# Side-chain replacements in a minibinder against general stress protein 16U

The target is bacterial general stress protein 16U.

Target sequence: MAINLNKGDRFDLSKGLSKVGVGLGWEPNEGESQFDFDLDASAFMVGANKKLPQDEFFVFYNNQKSPDGAVESSGDDRTGGSSDGDDETLTVDLSKVDRRVEEIIFTVTIHDSEKHKQNFGQVRDSFIRIYNALTGEEIAKYELNEDFSVETAIEFGRLYRNGGQWKFEAMGIGYRGGLQFFVNKYA

Starting binder: MSRREEFIAVFLLFLARYLGNDELFEELREKYDMTEEEYEEYFEENPGLIEIMFRRYLKQEEEEERRRR

Backbone model:
Amino acid sequence: MAINLNKGDRFDLSKGLSKVGVGLGWEPNEGESQFDFDLDASAFMVGANKKLPQDEFFVFYNNQKSPDGAVESSGDDRTGGSSDGDDETLTVDLSKVDRRVEEIIFTVTIHDSEKHKQNFGQVRDSFIRIYNALTGEEIAKYELNEDFSVETAIEFGRLYRNGGQWKFEAMGIGYRGGLQFFVNKYA
Amino acid sequence: MSRREEFIAVFLLFLARYLGNDELFEELREKYDMTEEEYEEYFEENPGLIEIMFRRYLKQEEEEERRRR
């Protein structure tokens, strides 16, 4: 059975696991906002100094694959509520991750949140799931909706190296801002 | 317009200005139905996103120039 994660939980990835999926899902707007929620999932592949080794290690809607081929974005879901359970996905081939990269930090932001007066407190039934990308088996799930109220940008989790292995942490750290906020932080 | 399309539009407008091609800038602005104010606001809110793509453009231009020599 999949692990239910709380903010701050960490777990070891299986030694045999090479391809990890990170899926983001949320429910469509049901009147919580005048506008639909337009969420972006992104990844920042950073070194020991918490900075990208080069710009291309920032994976987002206009750079959908990292230079090492390790991280790949599936693309954008306009409104949420996908029948597959995940509205956006990122995949990581752990065997390909550039050795300069110590962490892969996953973020979600609400596009035009200030203009639309939106925040994660309004987004219903949001979740992140971690799965084996080869088999589809769900490994862990982190439900986001109780951890946030006024935030518009979230570091929801990270993959990081520890003792020659990869681990996942459910970070759940929220901020005010958009994708540019994370670009300023890690680029 | 999708978020990706919006980003591409703003980036192309930025490039048109970088190249000094005012006619192209106006053509692209009309194509994407974007006011100059909308373009400027996007850039003010997302300068790092545009800069990242611009650095990629410059790297590609340098690589192509080396191949031609």

All structures and binding outcomes here are computed, and none has been measured.

## R3K

Binder Arg3, in helix 1, forms salt bridges with target Asp38, Asp40 and Asp76, touches Tyr61 and His111, and hydrogen-bonds to Leu39's backbone. Judged against the starting design, our first incumbent, the R3K variant's predicted hold is neither firmer nor looser. Lysine keeps the Asp38 and Asp40 bridges and the ring contacts, suggesting the rest is dispensable. Arginine stays.

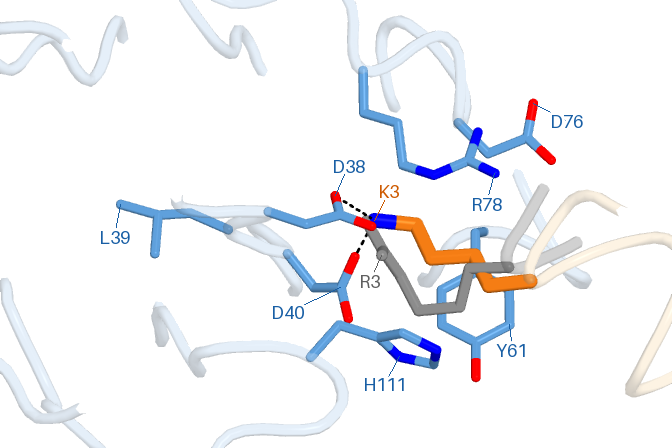
R3K (old side chain gray, new orange) near target Asp38, Asp40, Tyr61 and His111 (blue). Throughout, dashed lines are the polar contacts of just the one model drawn; the text goes by what most predictions agree on, which may be fewer bonds.

## R3E

This replacement reverses the charge facing those target aspartates. After R3E, the binder likely binds tighter in the model and becomes the incumbent. Glu3 still touches target Tyr61 and His111 but sits near Asp38 and Asp40, which should repel it. The contacts don't explain the gain.

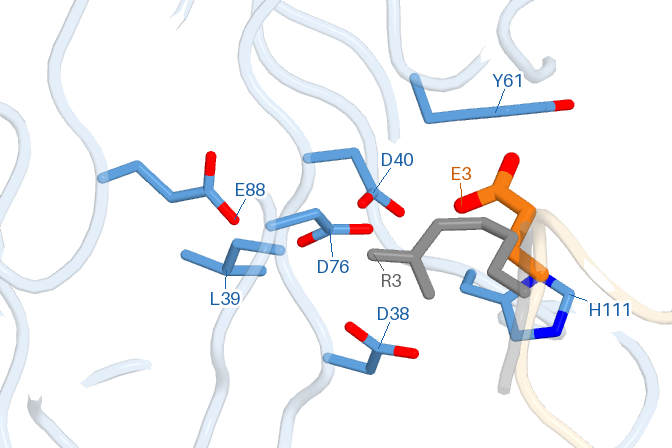
R3E among target Asp38, Asp40, Tyr61 and His111.

## R55Y

Binder Arg55, in helix 4, forms a salt bridge with target Asp55. With R55Y in place, the binder is predicted to underperform the incumbent badly. No reliable bound structure emerges, plausibly because neutral tyrosine cannot supply the charge pairing.

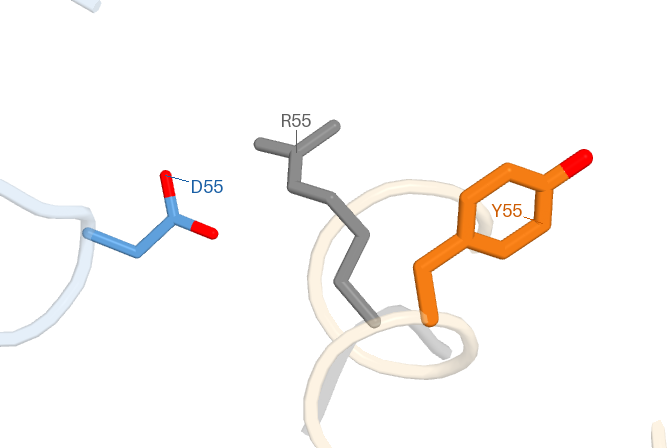
R55Y overlaid on the earlier pose, beside target Asp55.

## E6L

Binder Glu6, in helix 1, lies near the similarly charged target Asp112. I'd call E6L neutral for predicted binding, so it isn't kept. Leucine rests against target His111, but neither that contact nor removing the charge seems to matter much.

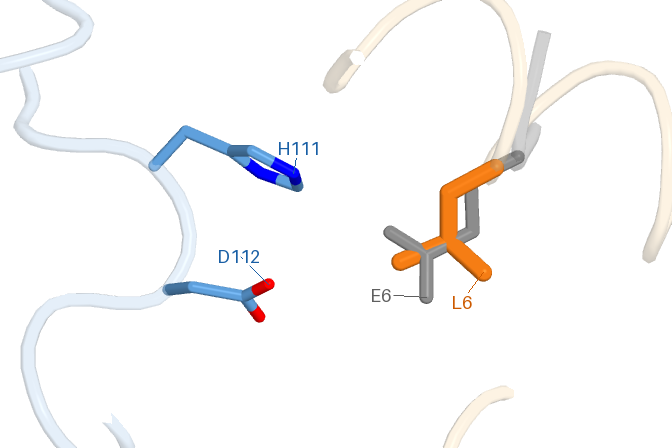
E6L near target His111 and Asp112.

## I52S

Binder Ile52, in helix 4, leans on target Asp55 and Phe58. The I52S replacement severely compromises predicted affinity. The model cannot place this variant confidently, and small, polar serine probably leaves the phenylalanine ring poorly covered.

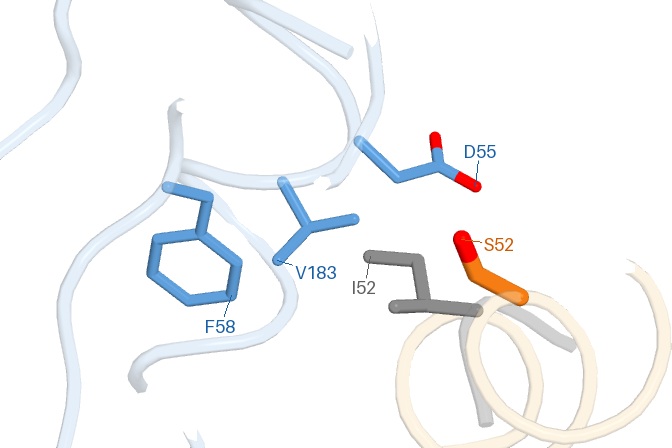
I52S overlaid on the earlier pose, with target Asp55, Phe58 and Val183.

## E45R and R55Q

Binder Glu45, in helix 3, sits near target Glu114, while binder Arg55 pairs with target Asp55. This variant is expected to bind far less strongly. Its placement is uncertain. Losing the salt bridge would fit the R55Y result, but E45R may also contribute.

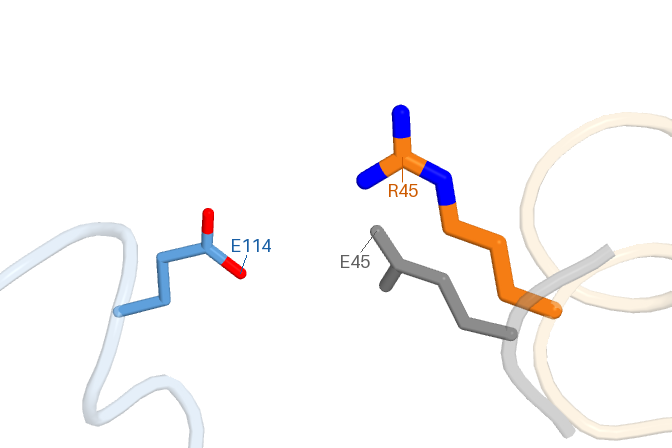
E45R near target Glu114.

## F7E

Binder Phe7, in helix 1, lies against target Tyr61 and Asn62. Judged against the incumbent, the F7E variant's modelled hold is much looser. There is no dependable pose to inspect, but a carboxylate is presumably a poor substitute for aromatic packing.

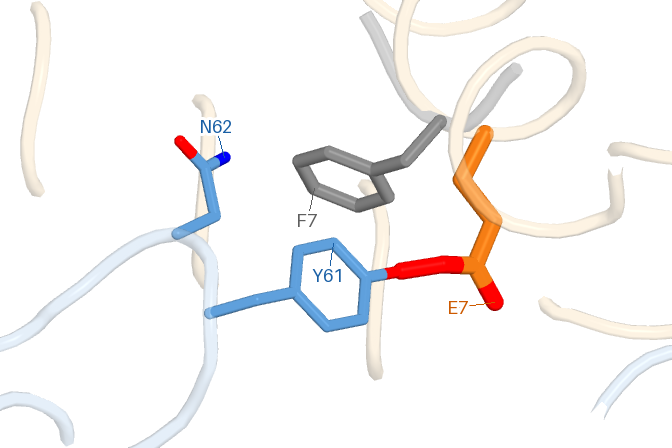
F7E beside target Tyr61 and Asn62.

## R56I

Binder Arg56, in helix 4, hydrogen-bonds to the backbone of target Asn62. After R56I, the binder is predicted to bind tighter and becomes the incumbent. Isoleucine nestles against target Asp55 and Glu56. Binder Leu49 trades target Val183 for Phe60, and binder Met53 reaches target Asn62, so the helix may seat better.

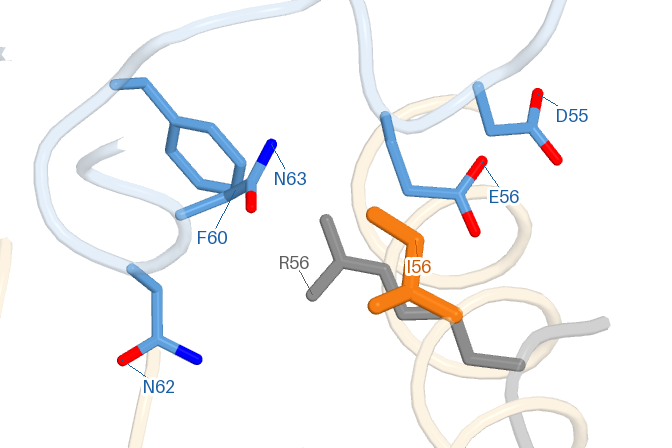
R56I among target Asp55, Glu56, Phe60 and Asn62.

## S2T, E3K and R55K

The binder's loop residue Ser2 grazes target Asp38 and His111. Binder Glu3 contacts target Asp38, Tyr61 and His111, and binder Arg55 bridges to target Asp55. With all three replacements in place, the binder is predicted to fall far short of the incumbent.

Thr2 skims target Asp77, and Lys3 bridges to target Asp38, Asp40, Asp77 and Glu88, but Lys55 hardly reaches target Asp55. I suspect the loss of Arg55 or Glu3, though their effects aren't separated.

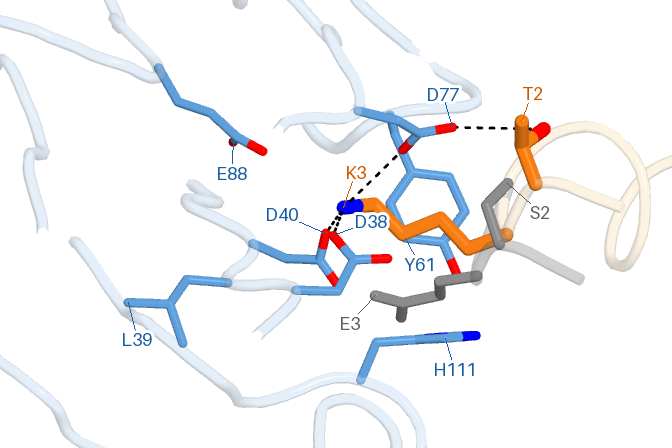
E3K and S2T near target Asp38, Asp40, Asp77 and Glu88.

## N46F

Binder Asn46, in the loop before helix 4, only brushes target Gln180. I'd call N46F a heavy loser for predicted binding. Phenylalanine contacts Gln180 more fully, but binder Phe7 loses target Phe60 and Asn62, hinting that the added bulk shifts the binder.

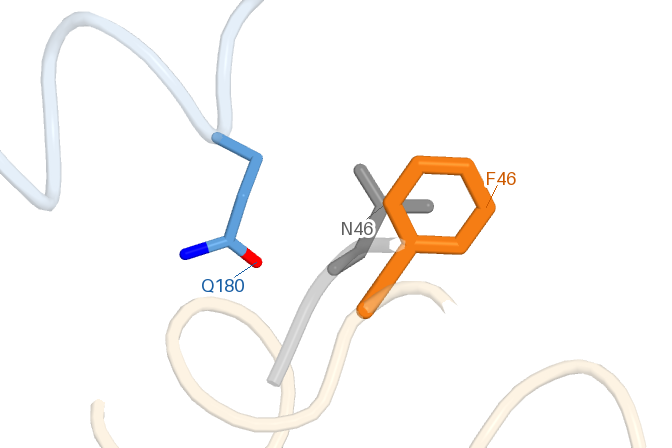
N46F beside target Gln180.

## Q60R

Binder Gln60, in helix 4, has no consistent target partner. The Q60R replacement leaves predicted affinity about the same, and the incumbent stands. Arginine hydrogen-bonds to target Asn63, perhaps gaining little over bonding with water.

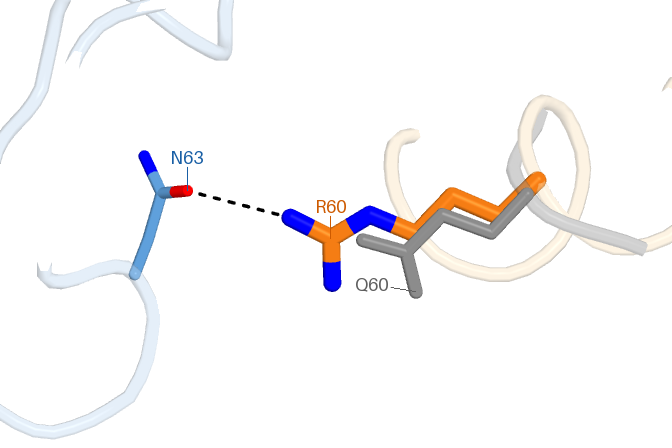
Q60R beside target Asn63.

## E45K, N46R and I56L

Binder Glu45 and Asn46 lightly touch target Gln180, while binder Ile56 rests on target Asp55 and Glu56. The model suggests this variant binds much less strongly. Without a trustworthy pose or separate tests, no single replacement can be blamed.

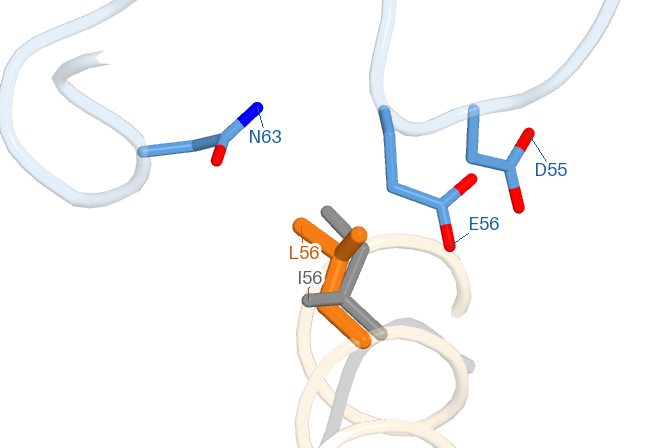
I56L near target Asp55, Glu56 and Asn63.

## I52L and Q60R

Binder Ile52 covers target Asp55 and Phe58, and binder Gln60 lacks a steady partner. Judged against the incumbent, this variant's computed hold is about equal, so neither replacement is kept. Leucine preserves those contacts, and arginine again bonds to target Asn63. Together with I52S, this suggests position 52 needs hydrophobic bulk more than an exact shape.

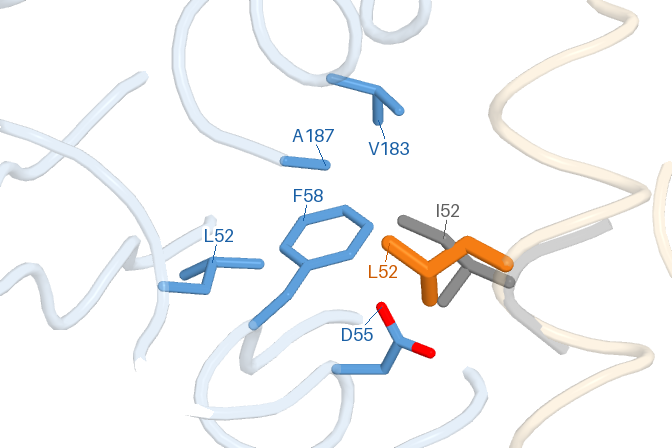
I52L among target Asp55, Phe58 and Val183.

## R4K

Binder Arg4, in helix 1, lies along target Tyr61. After R4K, the binder is expected to bind as before. Lysine's long chain appears to make the same contact adequately, and the incumbent stays.

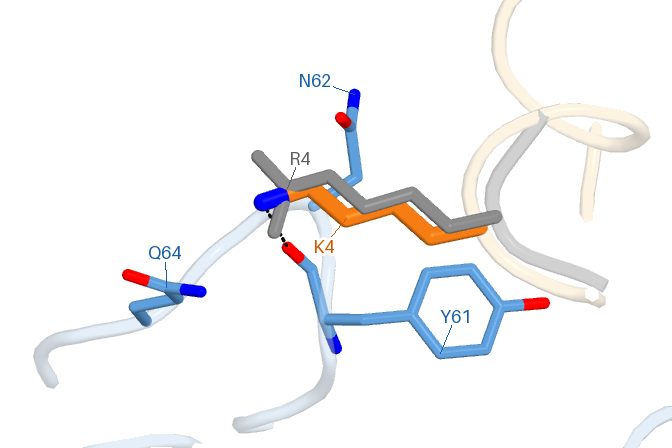
R4K near target Tyr61 and Asn62.

## F7Y, I8D and F43L

Binder Phe7 touches target Phe60, Tyr61 and Asn62, and its neighbor Ile8 grazes that asparagine. Binder Phe43, in helix 3, makes no lasting target contact. With these replacements in place, the binder is predicted to outbind the incumbent and succeeds it.

Tyr7 meets target Tyr61 and His111, Asp8 touches and hydrogen-bonds to Tyr61, and Leu43 remains unengaged. A better fit around Tyr61 is plausible, but the credit belongs to the set.

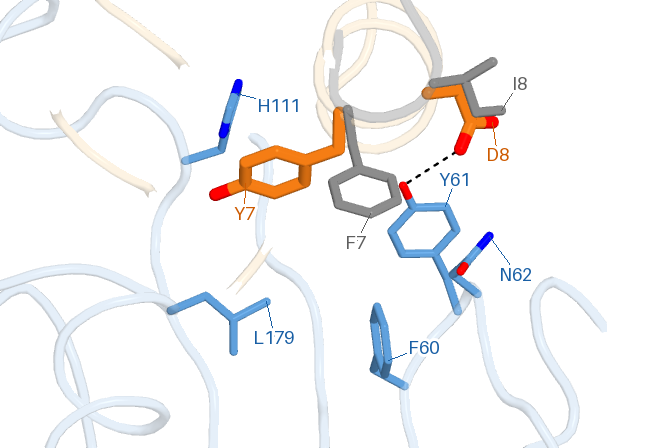
F7Y and I8D around target Tyr61, Asn62 and His111.

## R4K, E6R and Y42F

Binder Arg4 now bridges to target Asp40 and Glu88. Binder Glu6 and Tyr42 (helix 3) hydrogen-bond to target His111 and Asp112, respectively. The combination compromises predicted affinity and is dropped. Lys4 touches target Tyr61 and His111 without the bridges, while Arg6 and Phe42 disengage. The lost polar contacts may together explain the decline.

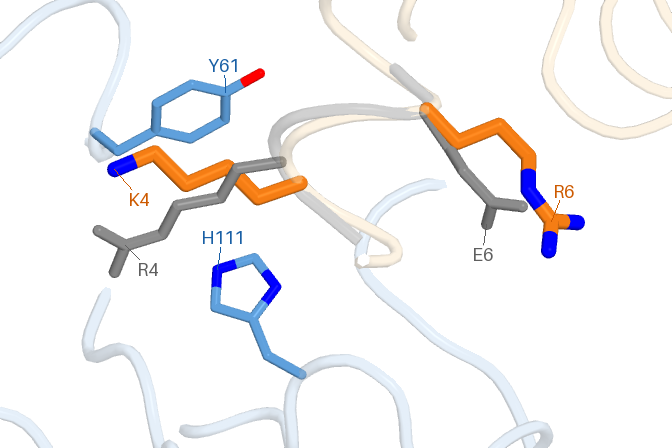
R4K and E6R near target Tyr61 and His111, with the old binder overlaid on the new pose.

## E30R

Binder Glu30, in helix 2, has no stable target contact. The E30R variant probably binds as strongly, by the model's estimate, and isn't kept. Arginine finds no partner either, which likely explains the tie.

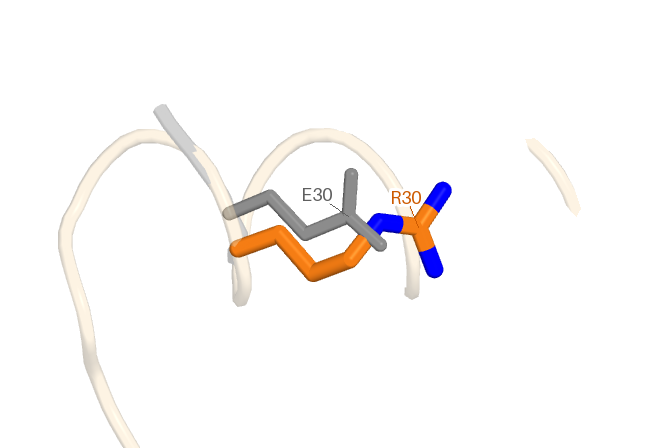
E30R, with no target residue close enough to draw.

## E41K and Q60R

Binder Glu41, in helix 3, just reaches target Lys115, and binder Gln60 remains unpartnered. Judged against the incumbent, this variant's predicted hold is firmer, so both replacements are kept.

Lys41 makes no steady target contact, while Arg60 hydrogen-bonds to target Asn62's backbone. Binder Arg4 and Tyr7 add packing against target Asp40 and Leu179, respectively. Q60R is neutral on an earlier incumbent, so the gain could reflect E41K, the changed background or both.

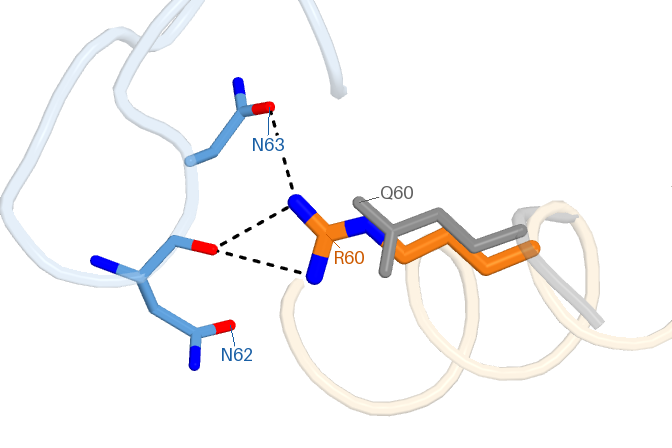
Q60R near target Asn62 and Asn63.

## What this target wants from a binder

The best design overall carries R3E, F7Y, I8D, E41K, F43L, R56I and Q60R. It has a confidently modelled interface and is predicted to bind far better than the start.

Final binder: MSEREEYDAVFLLFLARYLGNDELFEELREKYDMTEEEYEKYLEENPGLIEIMFRIYLKREEEEERRRR

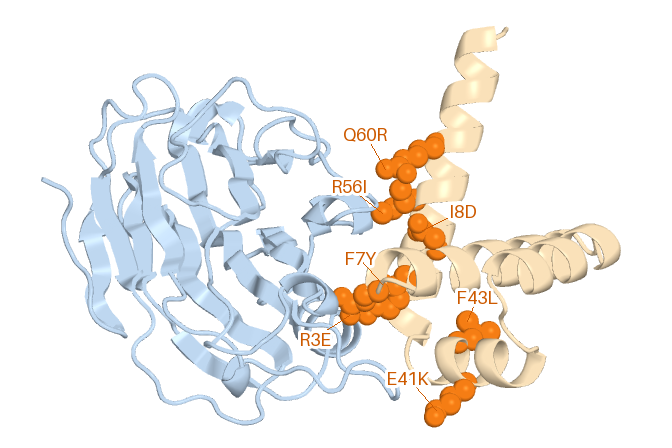
The final complex, with the target pale blue, the binder pale orange and changed side chains as orange spheres.

The predictions favor an interface carried by binder helices 1 and 4. On helix 4, Leu49, Ile52 and Met53 cover the target's hydrophobic patch of Phe58, Phe60, Leu179 and Val183, while the backbone at 48 and 49 bonds to target Gln180. Position 52 accepts isoleucine or leucine, and 56 prefers isoleucine to arginine. Binder Arg55 and Lys59 supply positive charge for target Asp55 and Glu56.

On helix 1, the predictions favor an aromatic residue at 7 against target Tyr61, accompanied in the best design by binder Asp8 and a salt-bridging Arg4. Position 3 prefers glutamate to arginine or lysine despite its acidic surroundings, so charge matching alone is a poor guide.

The predictions argue against serine at binder position 52, glutamate at 7 and phenylalanine at 46. They also favor leaving Arg55 alone, since every variant that replaces it fares far worse, although only R55Y tests that position by itself.